Client: What is the target, and where does the binder sit?

Consultant: It is Cas2, a CRISPR-associated endoribonuclease from Bacillales. The binder, a nanobody, sits on a helical surface that mixes hydrophobic, polar and charged side chains. All structures and outcomes here are computed, with no experiment behind them.

Client: The target sequence is: MIRVICYDVKDDKRRNKLFKFLKDYGQWVQYSVFELKCSDIEWIQVEHRLKSMLSGDDSLCVYQLCKSCTKKIHYDQKLSENLKEQQTNIM

The starting nanobody is: QVQLVESGGGLVQAGGSLRLSCTASGYTSGIKVMAWYRQAPGKERELVAAISDGGTTGYADSVKGRFTISRDNTKNTVSLQMDSLKPEDTAVYYCNALQNDYERRETYEFWGQGTQVTVSS

In silico complex, binder last:
């Protein structure tokens, strides 16, 4: 199961802080899209840390995907290669 | 700034119950998440249960159905009811709190000193 994090953060410094935080819990897919692979109990804490970084002008959308839906995610070849590199170099 | 004090640990036989309690004191405004962690000898500290200020709860798979977390926001107290205890539940249990400072856009984390829980076979 994964959570897909979609954000729209106006301020560059705030967006960079959010990006660095999300890299601790998941993989960057593309502009303003992360995939997090944290447990439900970890998510309770992660969600509140994320919300503390946001301003009223920002937006956050989270899609929680079940295991079967996760297996159906399609990445084009470029994204697939980038995600594999993140798995081997980040962690 | 925030002090967390645990109580309720002790020795109990397998199948028994304990109730842990943790009270936050000091500047407690903005505490959003309270949680219980545990650490057995030679193992890493693990997150056991968490509860938000809105009442959303989560549990580690190893304790689901046996442990219940609850919170009193007016007293800044979190409790962990531990039922059907097993020897593998033996650990030091730590209270944890996350505090948001919305003006600075910061989250602060606080830990208690821990309380020993020992489950004998």

How do they meet?

Consultant: Numbering runs sequentially along each chain, without an antibody scheme. Binder V33, L47, A50 and T56 cover the target patch around I41 and I44, while binder Y37 and N96 hydrogen-bond to target Q45. CDR3 also reaches target H48, R49, S52 and K17. Mutations always refer to the binder, and the reference is the best design so far.

Client: Any binding penalty from V33→L + S52→L?

Consultant: Yes, a predicted penalty. In CDR1, V33 rests against target I44 and H48, which binder S52 in CDR2 only grazes. The variant cannot be placed reliably; two larger side chains may crowd the helix.

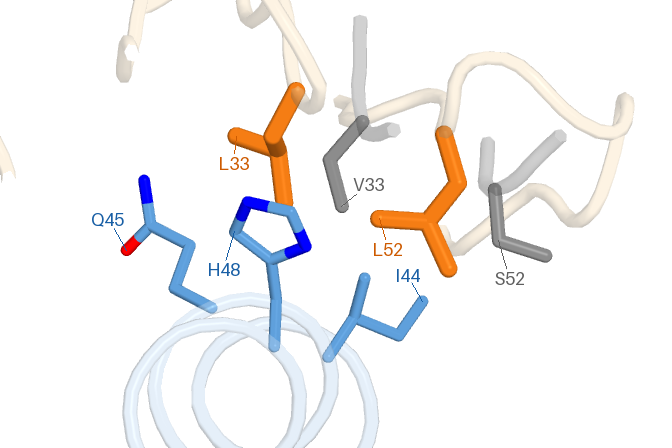
V33→L + S52→L near target I44, Q45 and H48, with old side chains gray, new ones orange and target residues blue. These views use one predicted model apiece and draw its polar contacts as dashes; some don't hold up in repeat predictions, and the text doesn't count them.

Client: What's the effect of T57→S + R105→W on binding?

Consultant: Positive, as predicted by the model, so this becomes the reference. In CDR3, R105 sits near the like-charged target R14. Tryptophan keeps the backbone hydrogen bond to target K17 and the packing against S52 and M53, and adds packing against R14 and S55. Position 57 skims target I44 either way. Relieved repulsion plausibly helps, though neither mutation is isolated.

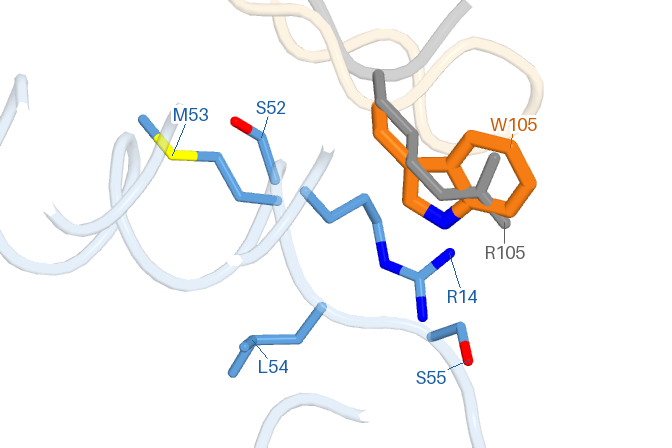
R105→W beside target R14, S52, M53 and S55.

Client: How should L98→T + N100→L rank against the reference?

Consultant: Far below it in predicted binding. In CDR3, L98 lies against target Q45 and R49, and N100 hydrogen-bonds to the backbone of target H48. Threonine offers less packing surface and leucine's side chain cannot make that bond, so either could be responsible.

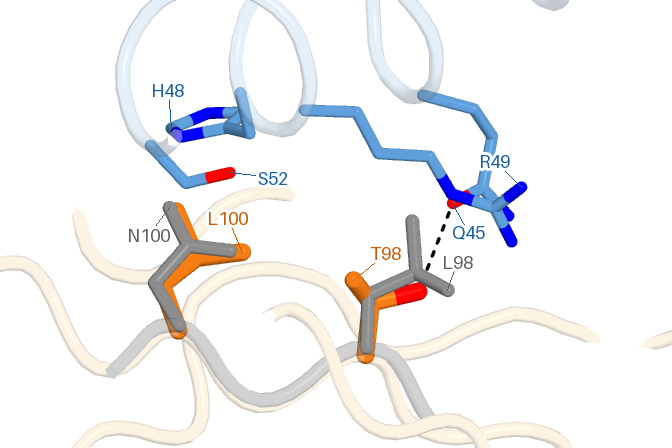
L98→T + N100→L with target Q45, H48, R49 and S52.

Client: Classify binding after V33→L + S52→D as increased, decreased or unchanged.

Consultant: Decreased, and sharply, in the prediction. No dependable structure shows what replaces the contacts with target I44 and H48. Both designs with L33 have lost ground, which casts suspicion on it without isolating it.

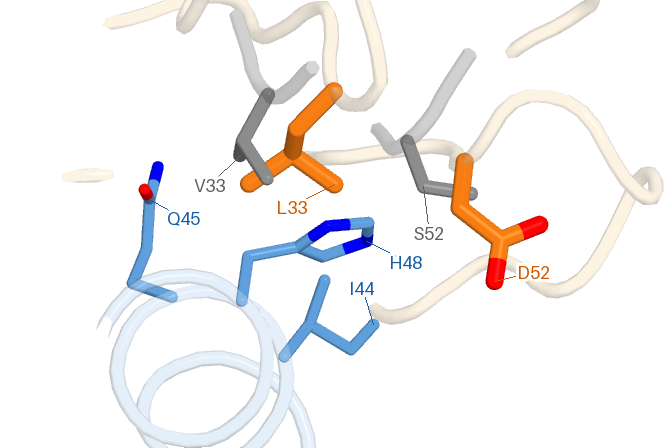
V33→L + S52→D near target I44, Q45 and H48.

Client: Is binding better after S52→K + N96→S, or not?

Consultant: Not. It's predicted to be much worse. Serine may be too short to keep the hydrogen bond from CDR3's N96 to target Q45, while lysine brings length and positive charge near target I44 and H48.

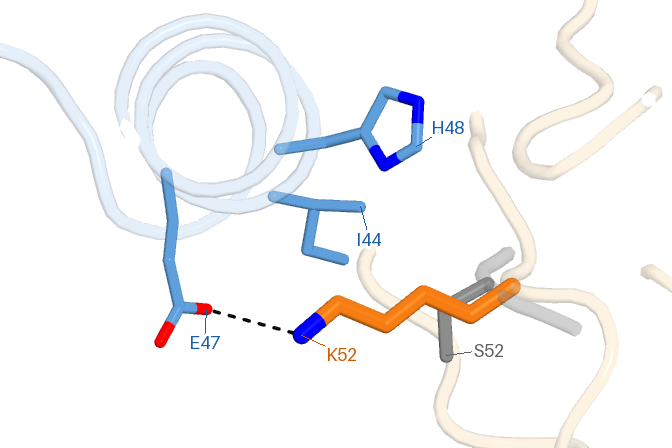
S52→K beside target I44, E47 and H48.

Client: Any binding penalty from L98→W + E106→Y?

Consultant: Yes, a large computed penalty. Tyrosine cannot replace the salt bridge from CDR3's E106 to target K17, and tryptophan may overfill leucine's place against target Q45 and R49.

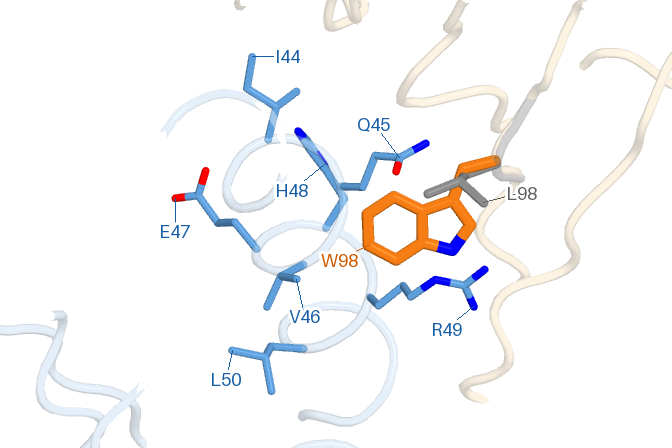
L98→W overlaid on the earlier pose, near target Q45, H48 and R49.

Client: What does A50→L + G58→E do to binding?

Consultant: Negative, and strongly so in the model. In CDR2, A50 nestles against target I41 and I44, with G58 just within reach of both. Added bulk and charge probably suit this close hydrophobic contact poorly.

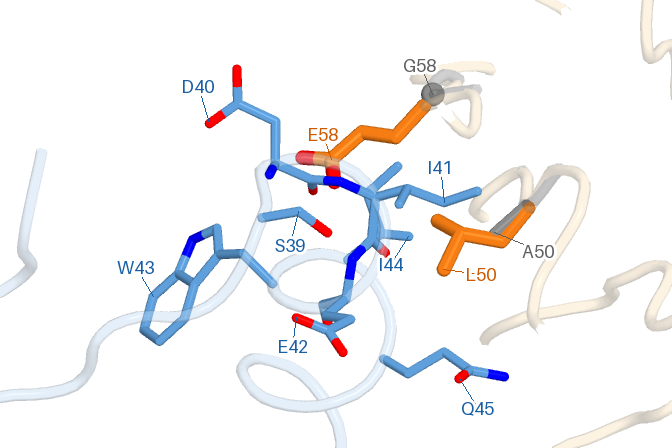
A50→L + G58→E overlaid on the earlier pose, near target I41, E42 and I44.

Client: Where does A50→M + N100→L rank?

Consultant: Far below the reference in modelled binding. Even flexible methionine may not fit alanine's space by target I41 and I44. However, N100's bond to the target H48 backbone goes too, so the cause stays open.

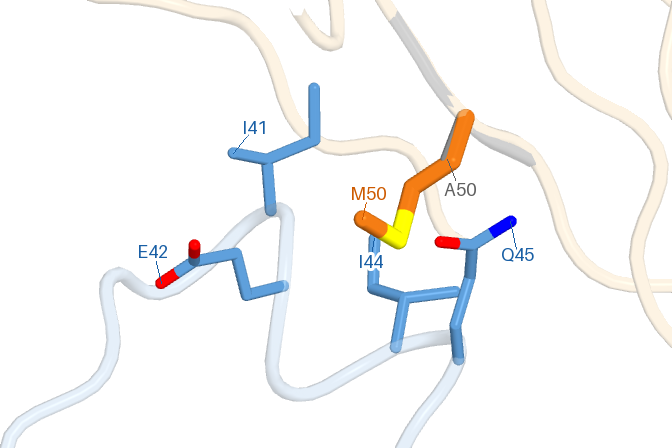
A50→M overlaid on the earlier pose, near target I41, I44 and Q45.

Client: Is binding increased, decreased or unchanged by W105→G?

Consultant: Decreased, by prediction. Glycine removes the ring that lies against target R14, S52, M53 and S55, and no reliable arrangement emerges. That packing seems useful to this reference.

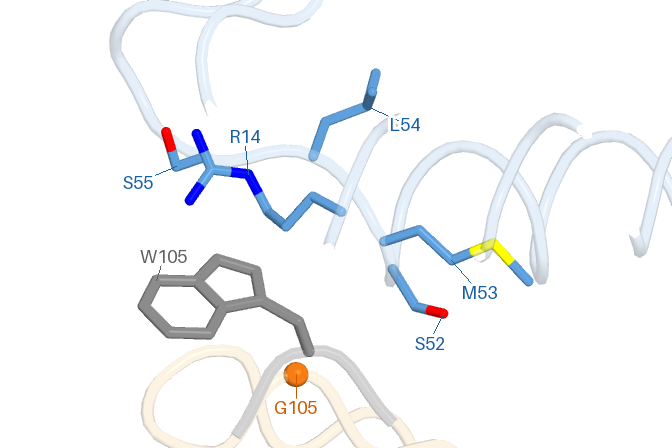
W105→G with target R14, S52, M53 and S55.

Client: Is binding better after N100→K + Y102→V, or not?

Consultant: No, it's expected to be much worse. Both original CDR3 residues touch target S52, and N100 also bonds to the target H48 backbone. Lysine probably misses that geometry, and valine lacks tyrosine's reach.

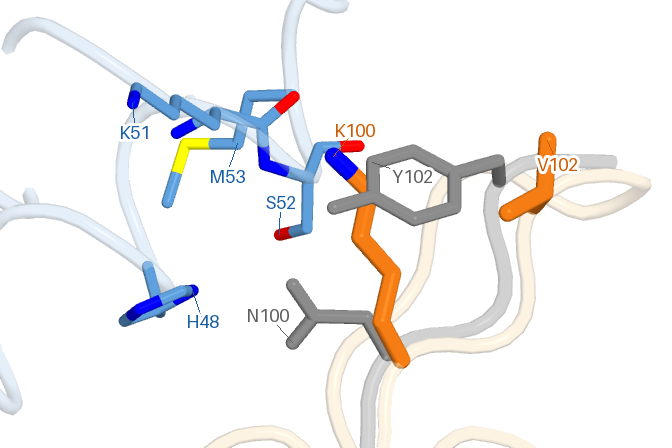
N100→K + Y102→V overlaid on the earlier pose, near target H48, K51 and S52.

Client: Any binding penalty from S52→D + T56→V?

Consultant: None; it's a predicted bonus, and both CDR2 mutations join the reference. Two glancing contacts become substantial: D52 hydrogen-bonds to target H48 and packs against it, while V56 settles against target I44. A carboxylate suits histidine, and swapping a hydroxyl for a methyl suits isoleucine. Their shares cannot be separated, but D52 is evidently workable with V33 and V56.

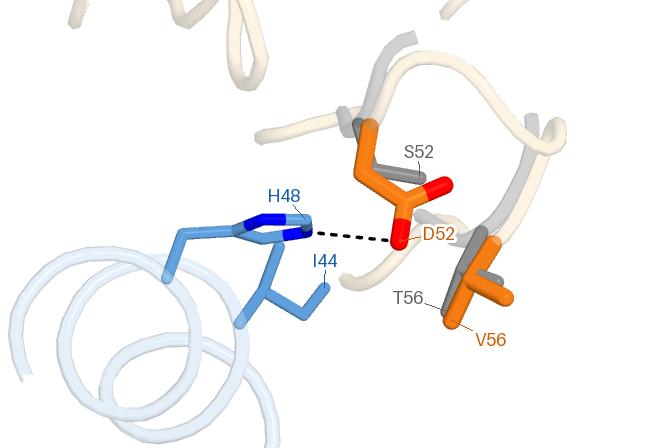
S52→D + T56→V beside target I44 and H48.

Client: What's the effect of L98→S + Y102→R on binding?

Consultant: Negative, by a wide computed margin. Serine likely gives up L98's packing against target Q45 and R49. Y102 leans on target K51 and S52, where arginine could be repelled by the lysine.

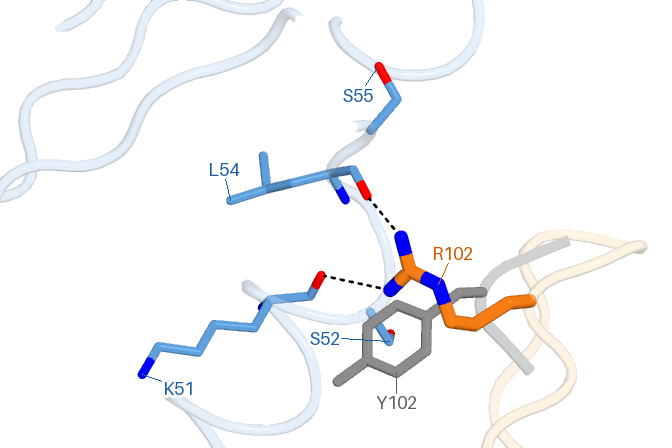
Y102→R near target K51, S52 and S55.

Client: How should E109→Q rank?

Consultant: Level with the reference in predicted binding, so it isn't kept. This CDR3 position loses its salt bridge to target R49, while binder A50 gains packing against target I41. The bridge may be dispensable, or its loss offset.

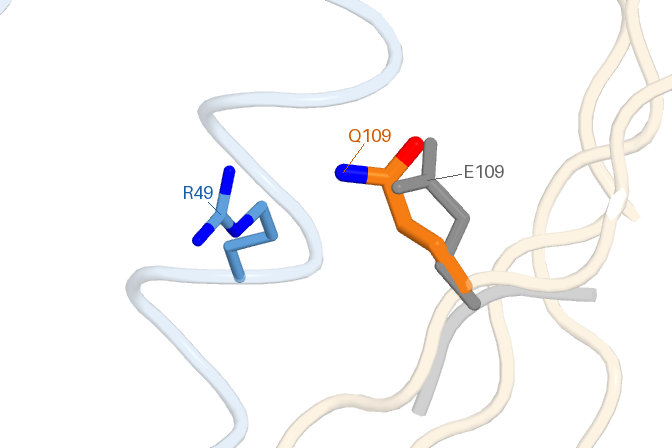
E109→Q beside target R49.

Client: How would you classify binding after D53→E + G58→V?

Consultant: Greatly decreased in the model. In CDR2, D53 only brushes target H48, and G58 target I41 and I44, so lost contacts explain little. Position 58 may need glycine's size or flexibility.

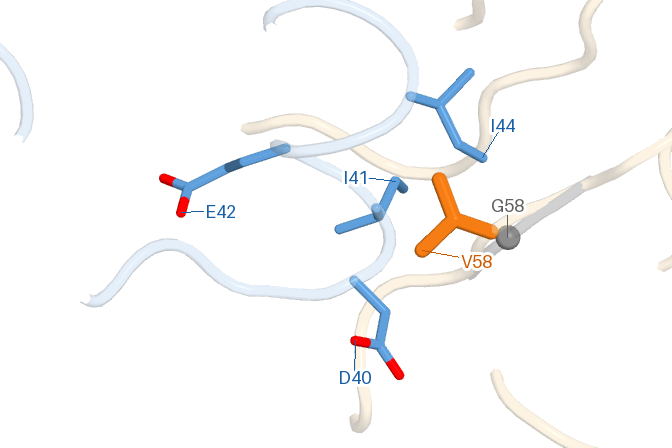
G58→V overlaid on the earlier pose, near target I41 and I44.

Client: Is binding better after V33→E + Y59→F, or not?

Consultant: Not. The prediction is far worse. V33 fits against target I44, Q45 and H48, where glutamate could partly bury a charge. CDR2's Y59 hardly reaches target I41, making it the less likely cause.

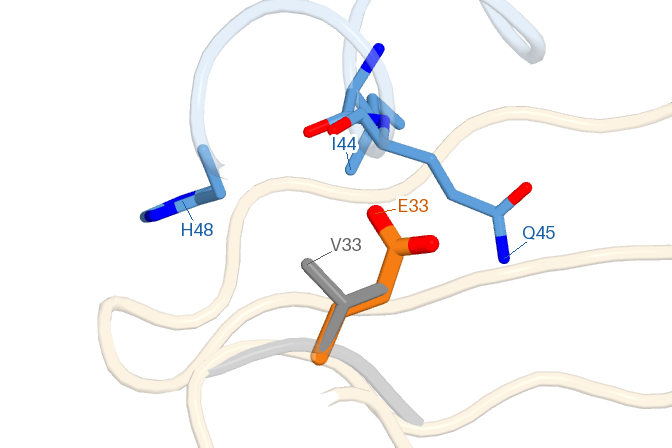
V33→E overlaid on the earlier pose, near target I44, Q45 and H48.

Client: Any binding penalty from E109→Y?

Consultant: Yes, a modelled penalty. The salt bridge to target R49 gives way to packing against it. Since glutamine loses the charge without cost, the ring's bulk may be the trouble.

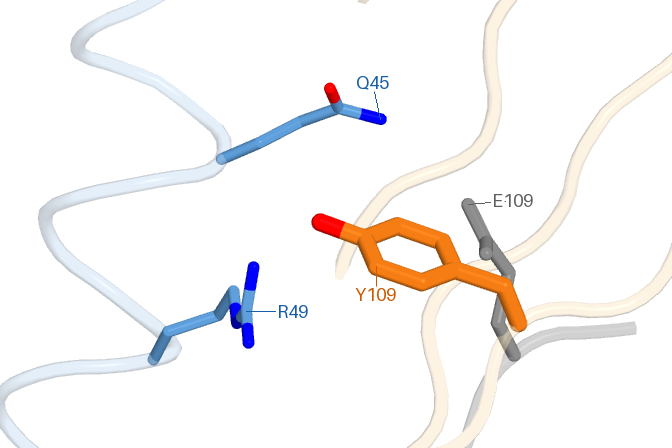
E109→Y with target Q45 and R49.

Client: How does W105→G affect binding in the current reference?

Consultant: Positively, in the prediction, and this becomes the reference. W105 here packs only against target R14. Glycine keeps the backbone bond to target K17, and binder A50 gains packing against target I41. The same mutation hurt before D52 and V56 arrived; perhaps their added support makes the ring expendable.

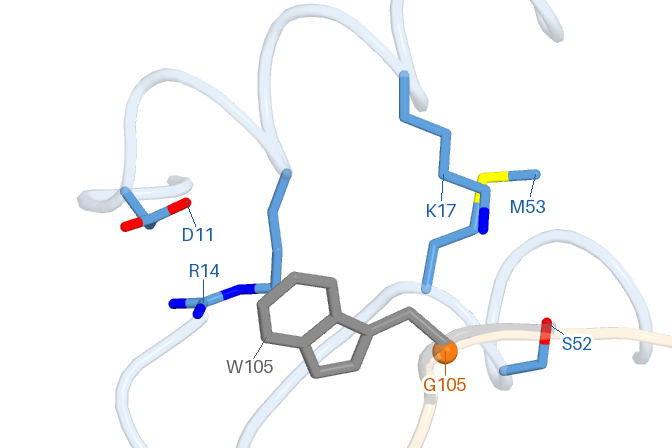
W105→G near target R14, K17, S52 and M53.

Client: Where does Y59→F + E103→R rank?

Consultant: Level with the reference in expected binding, and it isn't carried forward. Either ring at 59 just grazes target I41, and neither residue at CDR3 position 103 makes a lasting target contact.

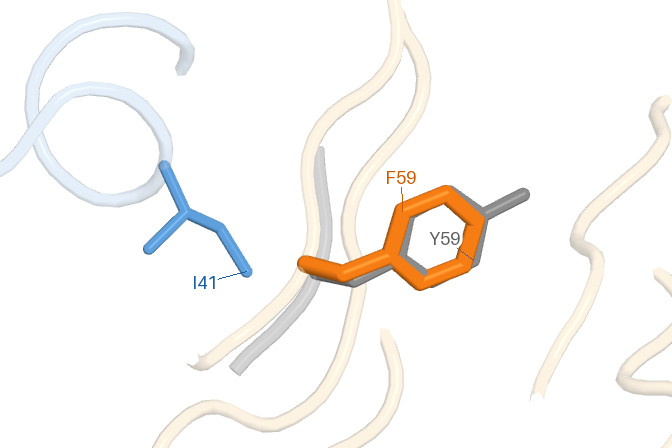
Y59→F beside target I41.

Client: Classify the effect of L98→H + G105→Y on binding.

Consultant: Decreased, heavily, by prediction. Histidine puts a polar ring where leucine meets target Q45 and R49, and tyrosine might disturb the loop's backbone bond to target K17. Position 105 has accepted large residues before, so I suspect position 98 more.

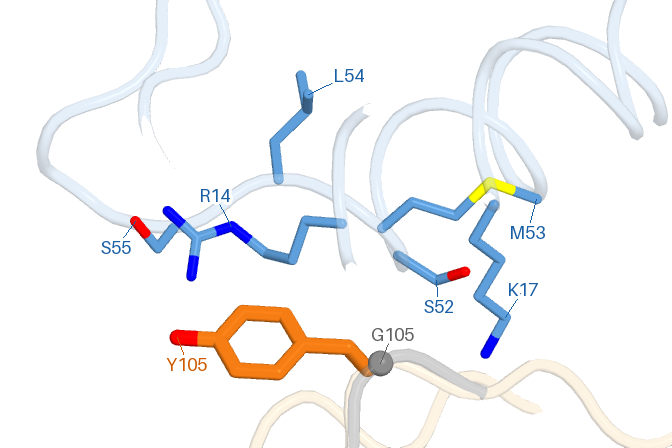
G105→Y overlaid on the earlier pose, near target R14, K17, S52 and M53.

Client: Which design is best overall?

Consultant: The one carrying S52→D + T56→V + T57→S + R105→G. Its predicted binding is far better than the start's, with moderate confidence in the interface.

Its sequence is: QVQLVESGGGLVQAGGSLRLSCTASGYTSGIKVMAWYRQAPGKERELVAAIDDGGVSGYADSVKGRFTISRDNTKNTVSLQMDSLKPEDTAVYYCNALQNDYERGETYEFWGQGTQVTVSS

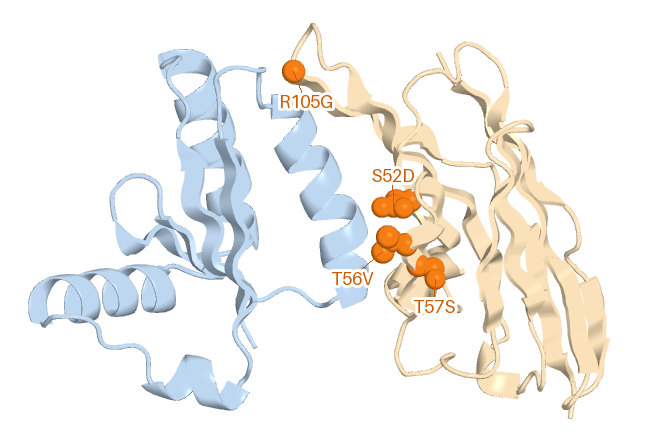
The final complex, with the target pale blue, the binder pale orange and side chains that differ from the start as orange spheres.

Client: What does this target want from a binder?

Consultant: The predictions favor close hydrophobic cover around target I41 and I44, from binder V33, L47, A50 and V56. Around that, they favor hydrogen-bonding side chains: Y37 and N96 for target Q45, D52 and N100 for target H48, and T107 for target S52. Binder L98 supplies aliphatic packing against target Q45 and R49, Y102 a ring against target K51 and S52, and E106 a negative charge for target K17.

Binder position 109 accepts glutamate or glutamine more readily than tyrosine. At 105 the backbone bond is the constant, and the preferred side chain depends on the rest of the interface. The predictions disfavor enlarging binder 33, 50 or 58 and replacing L98 or N100, although those warnings all come from paired mutations.